# Designing a nanobody against a Clostridia ribosomal-domain protein

The target is a ribosomal protein eL8/eL30/eS12/Gadd45 domain-containing protein from Clostridia.

Target sequence: MDKFLNFLGLTKRAGKLLEGYNKCEEEMKRSKIYLFIFSNSISNRSKDKFVKYCEQYDIPYIDNFSKEELGYSVGRCEINILGVTDENMAEKLLSYSNNN

Starting nanobody, numbered sequentially rather than by an antibody scheme: QVQLQESGGGLVQAGGSLRLSCAASGRTMGLKLMGWYRQAPGKEREFVATILTTGITNYADSVKGRFTISRDNAKNTVYLQMNSLKPEDTAVYYCAAFGNKWPGINTNPPSEVAYWGQGTQVTVSS

Backbone model:
Amino acid sequence: MDKFLNFLGLTKRAGKLLEGYNKCEEEMKRSKIYLFIFSNSISNRSKDKFVKYCEQYDIPYIDNFSKEELGYSVGRCEINILGVTDENMAEKLLSYSNNN
Amino acid sequence: QVQLQESGGGLVQAGGSLRLSCAASGRTMGLKLMGWYRQAPGKEREFVATILTTGITNYADSVKGRFTISRDNAKNTVYLQMNSLKPEDTAVYYCAAFGNKWPGINTNPPSEVAYWGQGTQVTVSS
């Protein structure tokens, strides 16, 4: 099991994971998001909106997983976007990321 | 914009040491990963070392055990301590910073670098 995907499940169970476009869009207006995770199949239009936000607020993002891999890690068949609302958990997830 | 300024290069005898510094300025908030690359004459720019804000490091095999990357997050400054220098270490050394797309801690390709410094020459004589 990929350590990143396993820890993503832990992040959800801790109540620190935003799931899906609408939840992420709504919450980015009200609270700090520390990491975005996009599927590698998210539409460019959807991704560009969040990437602009990431650039404005210096938020890192990861985009190397399939929507099915992300979905499975959080108990769904697929998902295109996740947001992490805890700084320590975001740092841990970044430490597990390998884009090779 | 982010500006990177290297210093500390020079001429040194084989077996000697140098310490490079790279100061980041401008819109530097959130620079999570920074590093060093080098380009020898007639060769492509190659990965040397990277460091996260947390202190996690990655090194090219050719420099492991001889070079140490470190950073001071309060000063937005990254350092490269180069020991046991060899003539094959002769190159222009470039400071690098990455953008918001997370490259991972194992990333080596120069194409993923968002910001480059101007470079500092290191020359190791035999």

All structures and binding outcomes here are computed predictions, not laboratory measurements.

## The CDR3 and CDR1 loops

Binder Trp102 to Ser: keep or toss, binding-wise?

Result: Toss; predicted binding worsens. In the starting design, this CDR3 tryptophan lies against target Ile62 and Leu94 and hydrogen-bonds to the backbones of target Tyr61 and Leu94. With serine, no reliable pose emerges. A small polar side chain probably offers too little nonpolar surface here, and the starting design remains the running best.

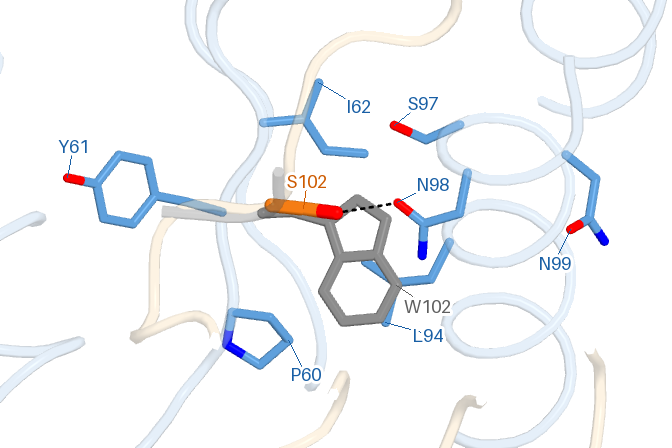
Trp102 to Ser, with the old side chain gray, the new one orange, and target residues including Tyr61, Ile62 and Leu94 blue. In every panel, a dashed line is a polar contact in that particular model; only those that persist from model to model count as bonds in the text.

What would you expect if Gly30 to Gln and Asn100 to Lys were applied to the binder together?

Result: Expect far weaker binding. Gly30 in CDR1 only grazes target Asp58, while binder Asn100 in CDR3 nestles against target Cys54, Ile59 and Tyr61, hydrogen-bonding to the backbones of Ile59 and Tyr61. The new design cannot be placed with confidence. Position 100 has more to lose, but the paired changes cannot be judged separately.

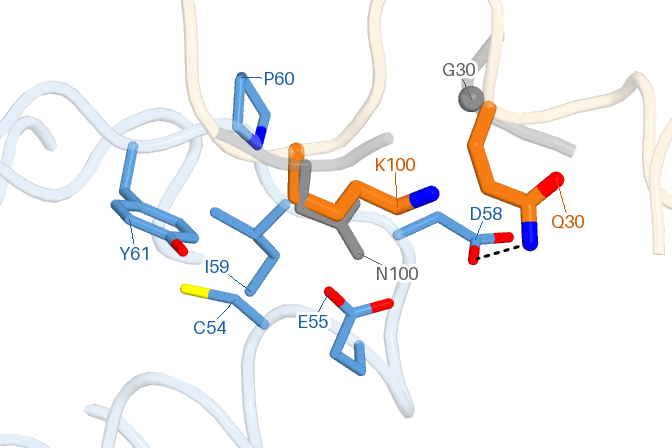
Gly30 to Gln and Asn100 to Lys, near target Cys54, Asp58, Ile59 and Tyr61.

Which direction does affinity for the target move with binder Met29 to Ser?

Result: Upward, in the prediction. This CDR1 methionine merely brushes target Asp58, whereas serine forms a hydrogen bond with it. A hydroxyl is a natural partner for a carboxylate, which plausibly explains the gain. Ser29 is carried forward in the running best.

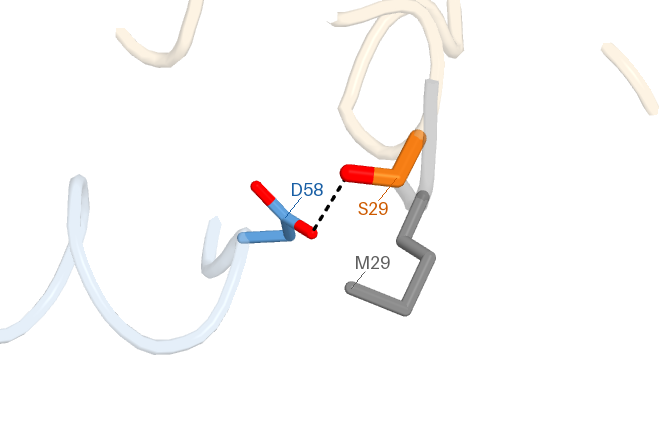
Met29 to Ser, beside target Asp58.

In your view, does Gly30 to Ala make the binder stick better to the target?

Result: No, predicted binding stays roughly where it was. Alanine, like glycine, hardly reaches target Asp58. Elsewhere, binder Asn106 loses its contact with the target's Asn100, at no evident cost. The extra methyl group seems tolerated but unhelpful, so Gly30 stays.

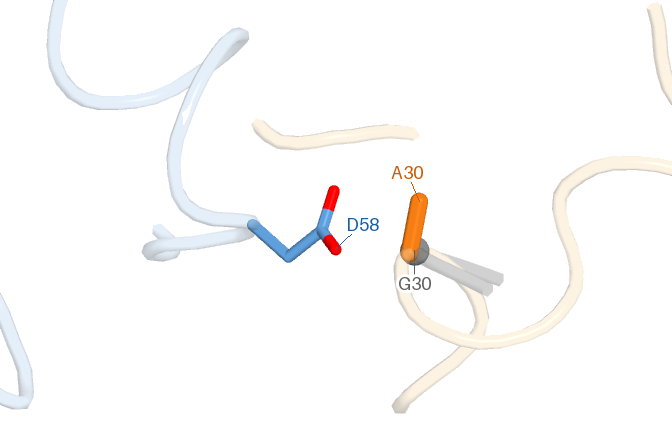
Gly30 to Ala, beside target Asp58.

Assuming a binder with Trp102 to Leu were built, would it beat the running best?

Result: Most likely, yes; computed binding improves. Leucine keeps the backbone pairing with target Tyr61 and rests on Pro60, giving up tryptophan's contacts with target Ile62, Leu94 and Ser97. Binder Leu52 now meets target Asn98 and binder Ile105 meets target Phe65, although binder Asn100 loses its hydrogen bond to target Ile59.

Given the result with serine, position 102 seems to need a nonpolar side chain, and one smaller than tryptophan may let the surrounding residues settle closer. Leu102 joins Ser29 in the running best.

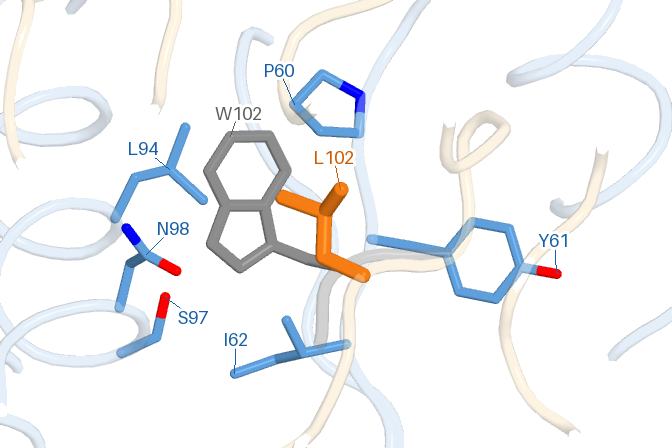
Trp102 to Leu, among target Pro60, Tyr61, Ile62 and Leu94.

## Around target Tyr61, Asp63 and Asn98

Would the binder bind better or worse after changing its Asn100 to Asp?

Result: Far worse, by prediction. The asparagine fits against target Cys54, Ile59 and Tyr61 and pairs with the backbone of Tyr61. Aspartate has nearly the same shape, yet yields no dependable pose. The site may prefer a neutral group, and a negative charge would sit close to target Glu55 and Asp58.

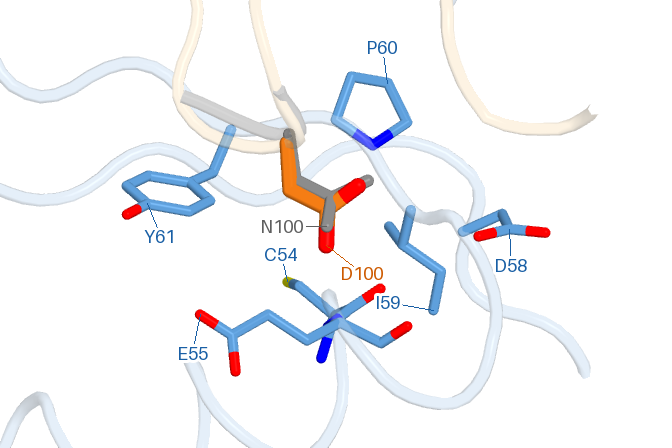
Asn100 to Asp, laid onto the earlier design's pose near target Glu55, Asp58, Ile59 and Tyr61.

Binder Lys101 to Asn: keep or toss?

Result: Toss; modelled binding worsens. This CDR3 lysine lies along target Tyr61 and forms a salt bridge with Asp63. Asparagine retains the tyrosine contact but replaces the bridge with a hydrogen bond. A neutral amide is apparently only a partial substitute for a positive charge.

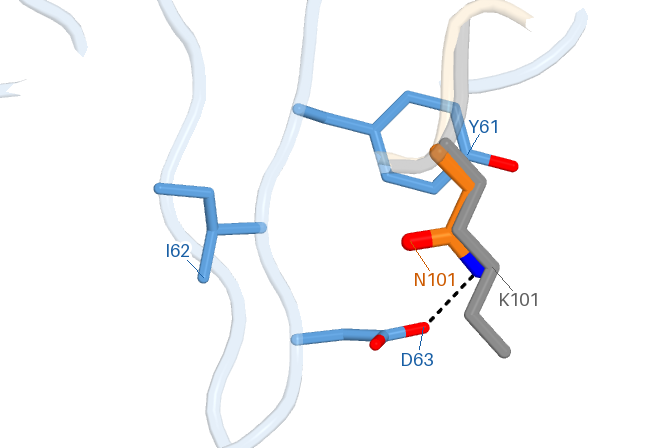
Lys101 to Asn, beside target Tyr61, Ile62 and Asp63.

What would you expect from a binder carrying both Lys101 to Ser and Ile105 to Phe?

Result: Expect much weaker binding. Serine still touches target Tyr61, but the salt bridge to Asp63 is gone. Further along CDR3, Ile105 fits against target Phe4, Phe65 and Ser97; phenylalanine keeps Phe65, loses Phe4 and meets Ser97 through a backbone hydrogen bond. Binder Asn100 regains its bond to target Ile59. This design alone cannot divide the loss between the changes.

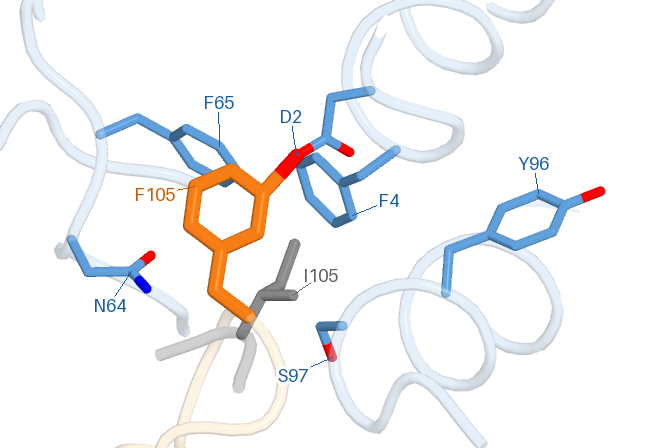
Ile105 to Phe, among target Phe4, Phe65 and Ser97.

Which way does affinity move with binder Leu52 to Thr?

Result: Downward, as computed. Leu52 in CDR2 leans on target Asn98, which the shorter threonine scarcely reaches. Even a polar target residue offers surface to pack against, and leucine's extra length probably matters for covering it.

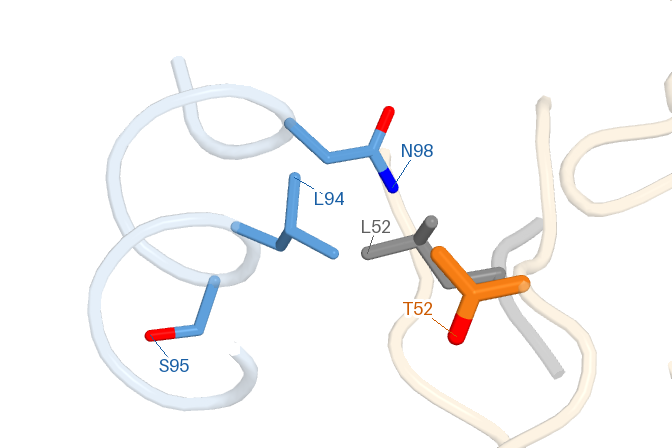
Leu52 to Thr, near target Leu94, Ser95 and Asn98.

Would you say Lys101 to Glu makes the binder hold the target more tightly?

Result: No, it makes predicted binding far worse. Lysine pairs with target Asp63 and rests on Tyr61, but the glutamate design finds no convincing pose. Reversing the charge would put an acid opposite an acid, so repulsion is a likely cause.

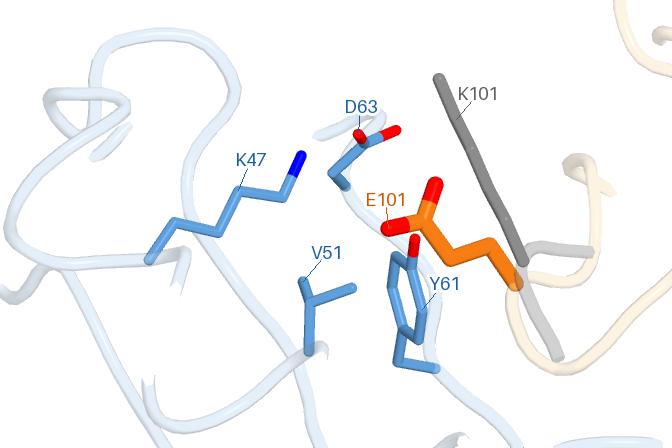
Lys101 to Glu, laid onto the earlier design's pose near target Lys47, Val51, Tyr61 and Asp63.

If a binder with Lys101 to Phe were built, would it outdo the running best?

Result: Probably not; it is predicted to fall far short. The ring lies against target Tyr61 and Asp63 but cannot form lysine's salt bridge. Binder Asn100 gains a hydrogen bond to the backbone of target Cys54 and a contact with Asp58, while binder Leu52 loses target Asn98. Packing alone seems a poor replacement for the charge pair.

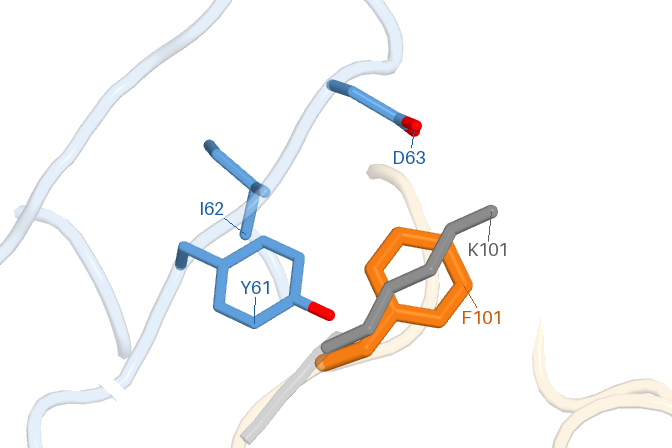
Lys101 to Phe, beside target Tyr61, Ile62 and Asp63.

Would the binder bind better or worse after Lys101 to Ser alone?

Result: Much worse, in the model. The contact with target Tyr61 survives, but the bridge to Asp63 disappears, as does the one between binder Arg27 and target Asp58. New contacts from binder Asn100 to target Ile59 and binder Ile105 to target Met1 do not compensate. Serine alone is therefore enough for a large loss, leaving the effect of the earlier Ile105 to Phe unresolved.

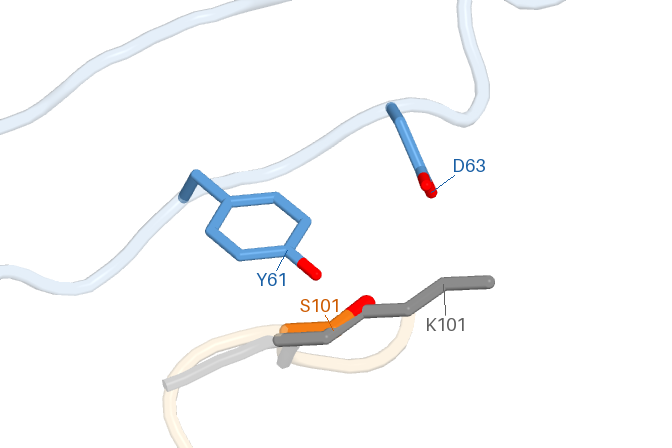
Lys101 to Ser, beside target Tyr61 and Asp63.

## The acidic patch around target Asp58

Binder Arg27 to Lys: keep or toss, as far as binding goes?

Result: Either; predicted binding is about the same. This CDR1 arginine forms a salt bridge with target Asp58 and a hydrogen bond to the backbone of Glu55. Lysine keeps only the bridge, suggesting that charge is the more useful feature. The running best retains Arg27.

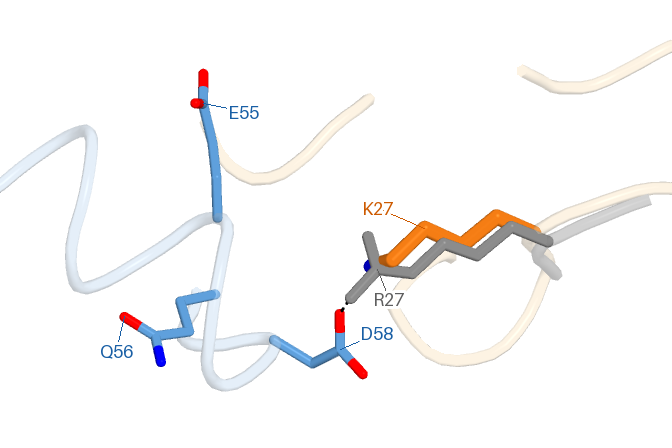
Arg27 to Lys, near target Glu55, Gln56 and Asp58.

What would you expect if Ser29 to Tyr were applied to the binder?

Result: Expect weaker binding. Serine's hydrogen bond to target Asp58 gives way to simple packing against that residue. Tyrosine also has a hydroxyl, but probably holds it too far out. As with methionine, bulk here seems worth less than a short, well-placed donor.

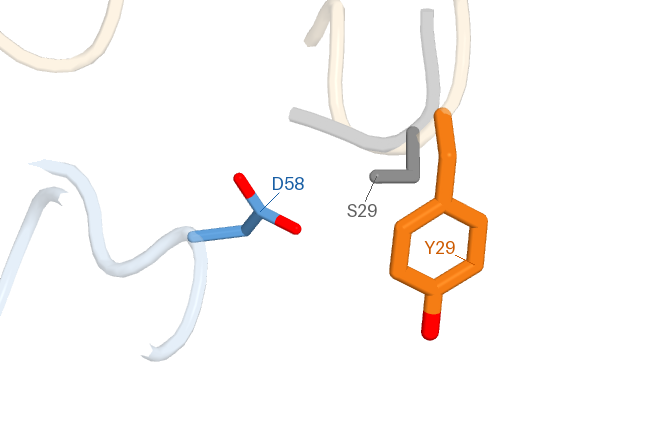
Ser29 to Tyr, beside target Asp58.

Where does affinity go with binder Arg27 to Asn and Lys101 to Met together?

Result: Sharply downward, by prediction, and no trustworthy pose is found. The changes remove the positive charges that pair with target Asp58 and Asp63, respectively. Other designs suggest that losing Lys101 could be enough, but neither of these changes is tested alone.

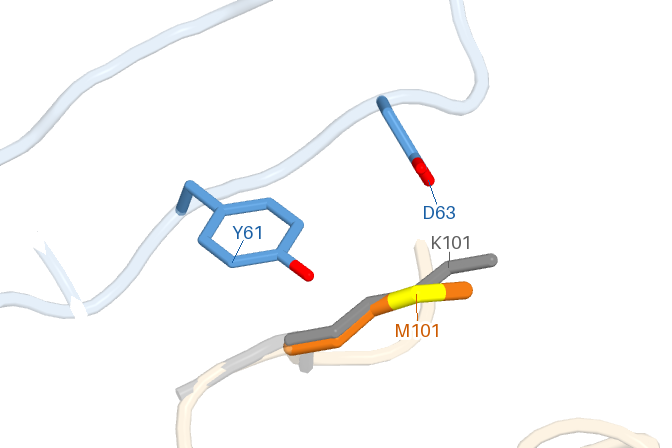
Lys101 to Met, beside target Tyr61 and Asp63.

Do you think changing the binder's Asn100 to Arg makes it stick better?

Result: No, computed binding becomes far worse. Arginine keeps the backbone pairing with target Tyr61 and the packing against Ile59 and Tyr61. It loses target Cys54, but reaches Glu55 and forms a salt bridge with Asp58. These contacts do not explain so large a drop. Taken with the aspartate design, the result suggests that this position prefers a compact, neutral residue.

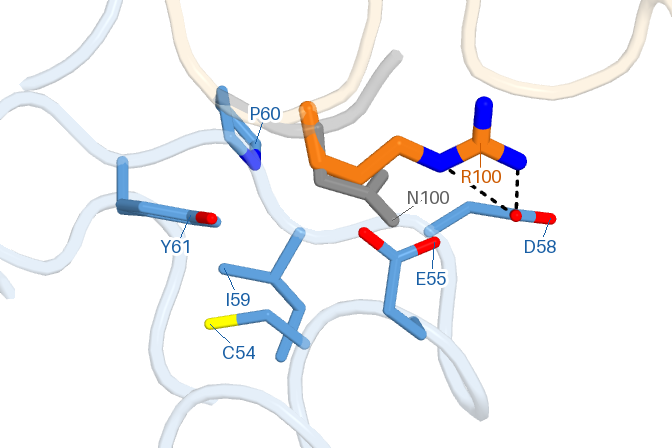
Asn100 to Arg, among target Cys54, Glu55, Asp58 and Tyr61.

## The target's C-terminal end and the Pro60 loop

Assuming a binder with Pro103 to Gln were made, would it beat the running best?

Result: Probably not; it is expected to fall short. Pro103 in CDR3 only skims target Ile62. Glutamine gains a backbone hydrogen bond with target Ser97, but the pose shifts: binder Leu52 loses target Asn98, and binder Ile105 loses target Phe65 and Ser97. Proline's rigidity may hold the loop so that other residues can make their contacts.

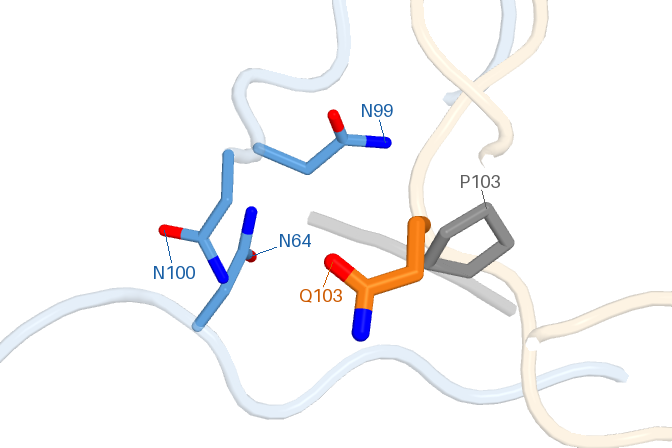
Pro103 to Gln, with the target's Asn64, Asn99 and Asn100.

Is binding better or worse after binder Lys101 to Val?

Result: Far worse, according to the prediction, with no well-defined pose. Valine is short, branched and uncharged, so it cannot reproduce lysine's reach along target Tyr61 to Asp63. This again points to a need for that salt bridge.

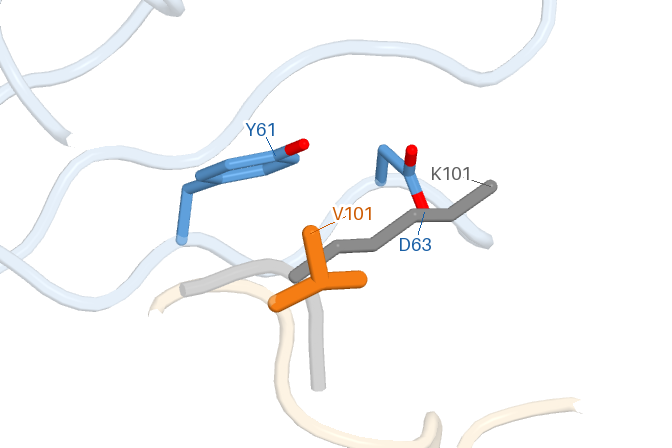
Lys101 to Val, beside target Tyr61 and Asp63.

Binder Lys32 to Phe together with Asn108 to Arg: keep or toss?

Result: Keep; predicted binding improves. In the running best, Lys32 in CDR1 touches only target Pro60, while phenylalanine spreads across Asp58, Ile59 and Pro60. Asn108 in CDR3 has no steady partner, whereas arginine hydrogen-bonds to the backbone of target Ser97 and both bonds to and rests against Asn98. Binder Asn100 also gains contact with target Glu55 and recovers its hydrogen bond to Ile59.

The broad ring and the long donor could each help, but their contributions are not separated. Both changes enter the running best.

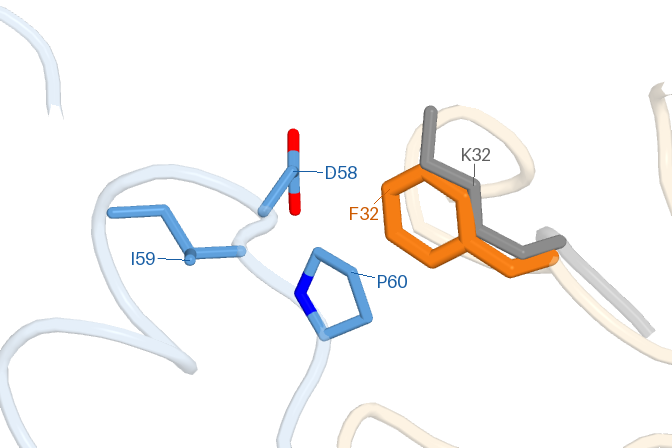
Lys32 to Phe, against target Asp58, Ile59 and Pro60.

## The whole interface

The best design overall combines Met29 to Ser, Lys32 to Phe, Trp102 to Leu and Asn108 to Arg. It has a confidently modelled interface and is predicted to bind far better than the start.

Final sequence: QVQLQESGGGLVQAGGSLRLSCAASGRTSGLFLMGWYRQAPGKEREFVATILTTGITNYADSVKGRFTISRDNAKNTVYLQMNSLKPEDTAVYYCAAFGNKLPGINTRPPSEVAYWGQGTQVTVSS

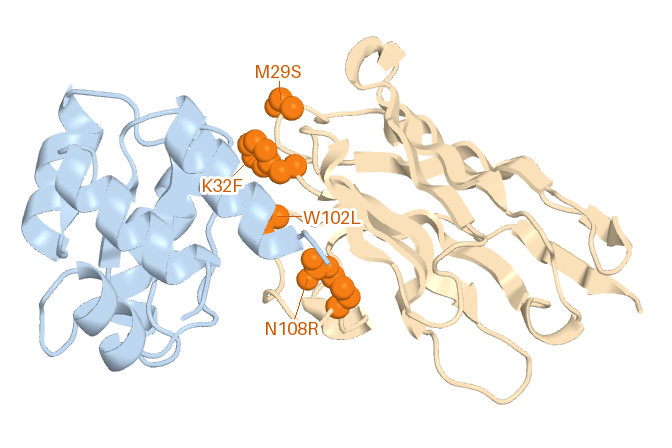
The final complex, with the target pale blue, the binder pale orange, and side chains that differ from the start as orange spheres.

The predictions favor a CDR3 that pairs its backbone with target Tyr61 through binder positions 100 and 102. They prefer compact, neutral asparagine at 100, lysine at 101 to bridge to target Asp63, and a medium-sized nonpolar residue such as leucine at 102. Binder Pro103 appears to support this arrangement, while Ile105 covers target Phe4 and Phe65.

Around target Asp58, they favor a positive charge at binder position 27 and a short hydrogen-bond donor at 29. Target Asn98 is well served by the reach of binder Leu52. Binder Phe32 and Arg108, favored as a pair, add contacts in these same regions.

Above all, the predictions argue against replacing binder Lys101 or putting a charge at binder position 100, even one that gains a salt bridge. They also disfavor serine at 102, glutamine at 103, threonine at 52 and bulky side chains at 29.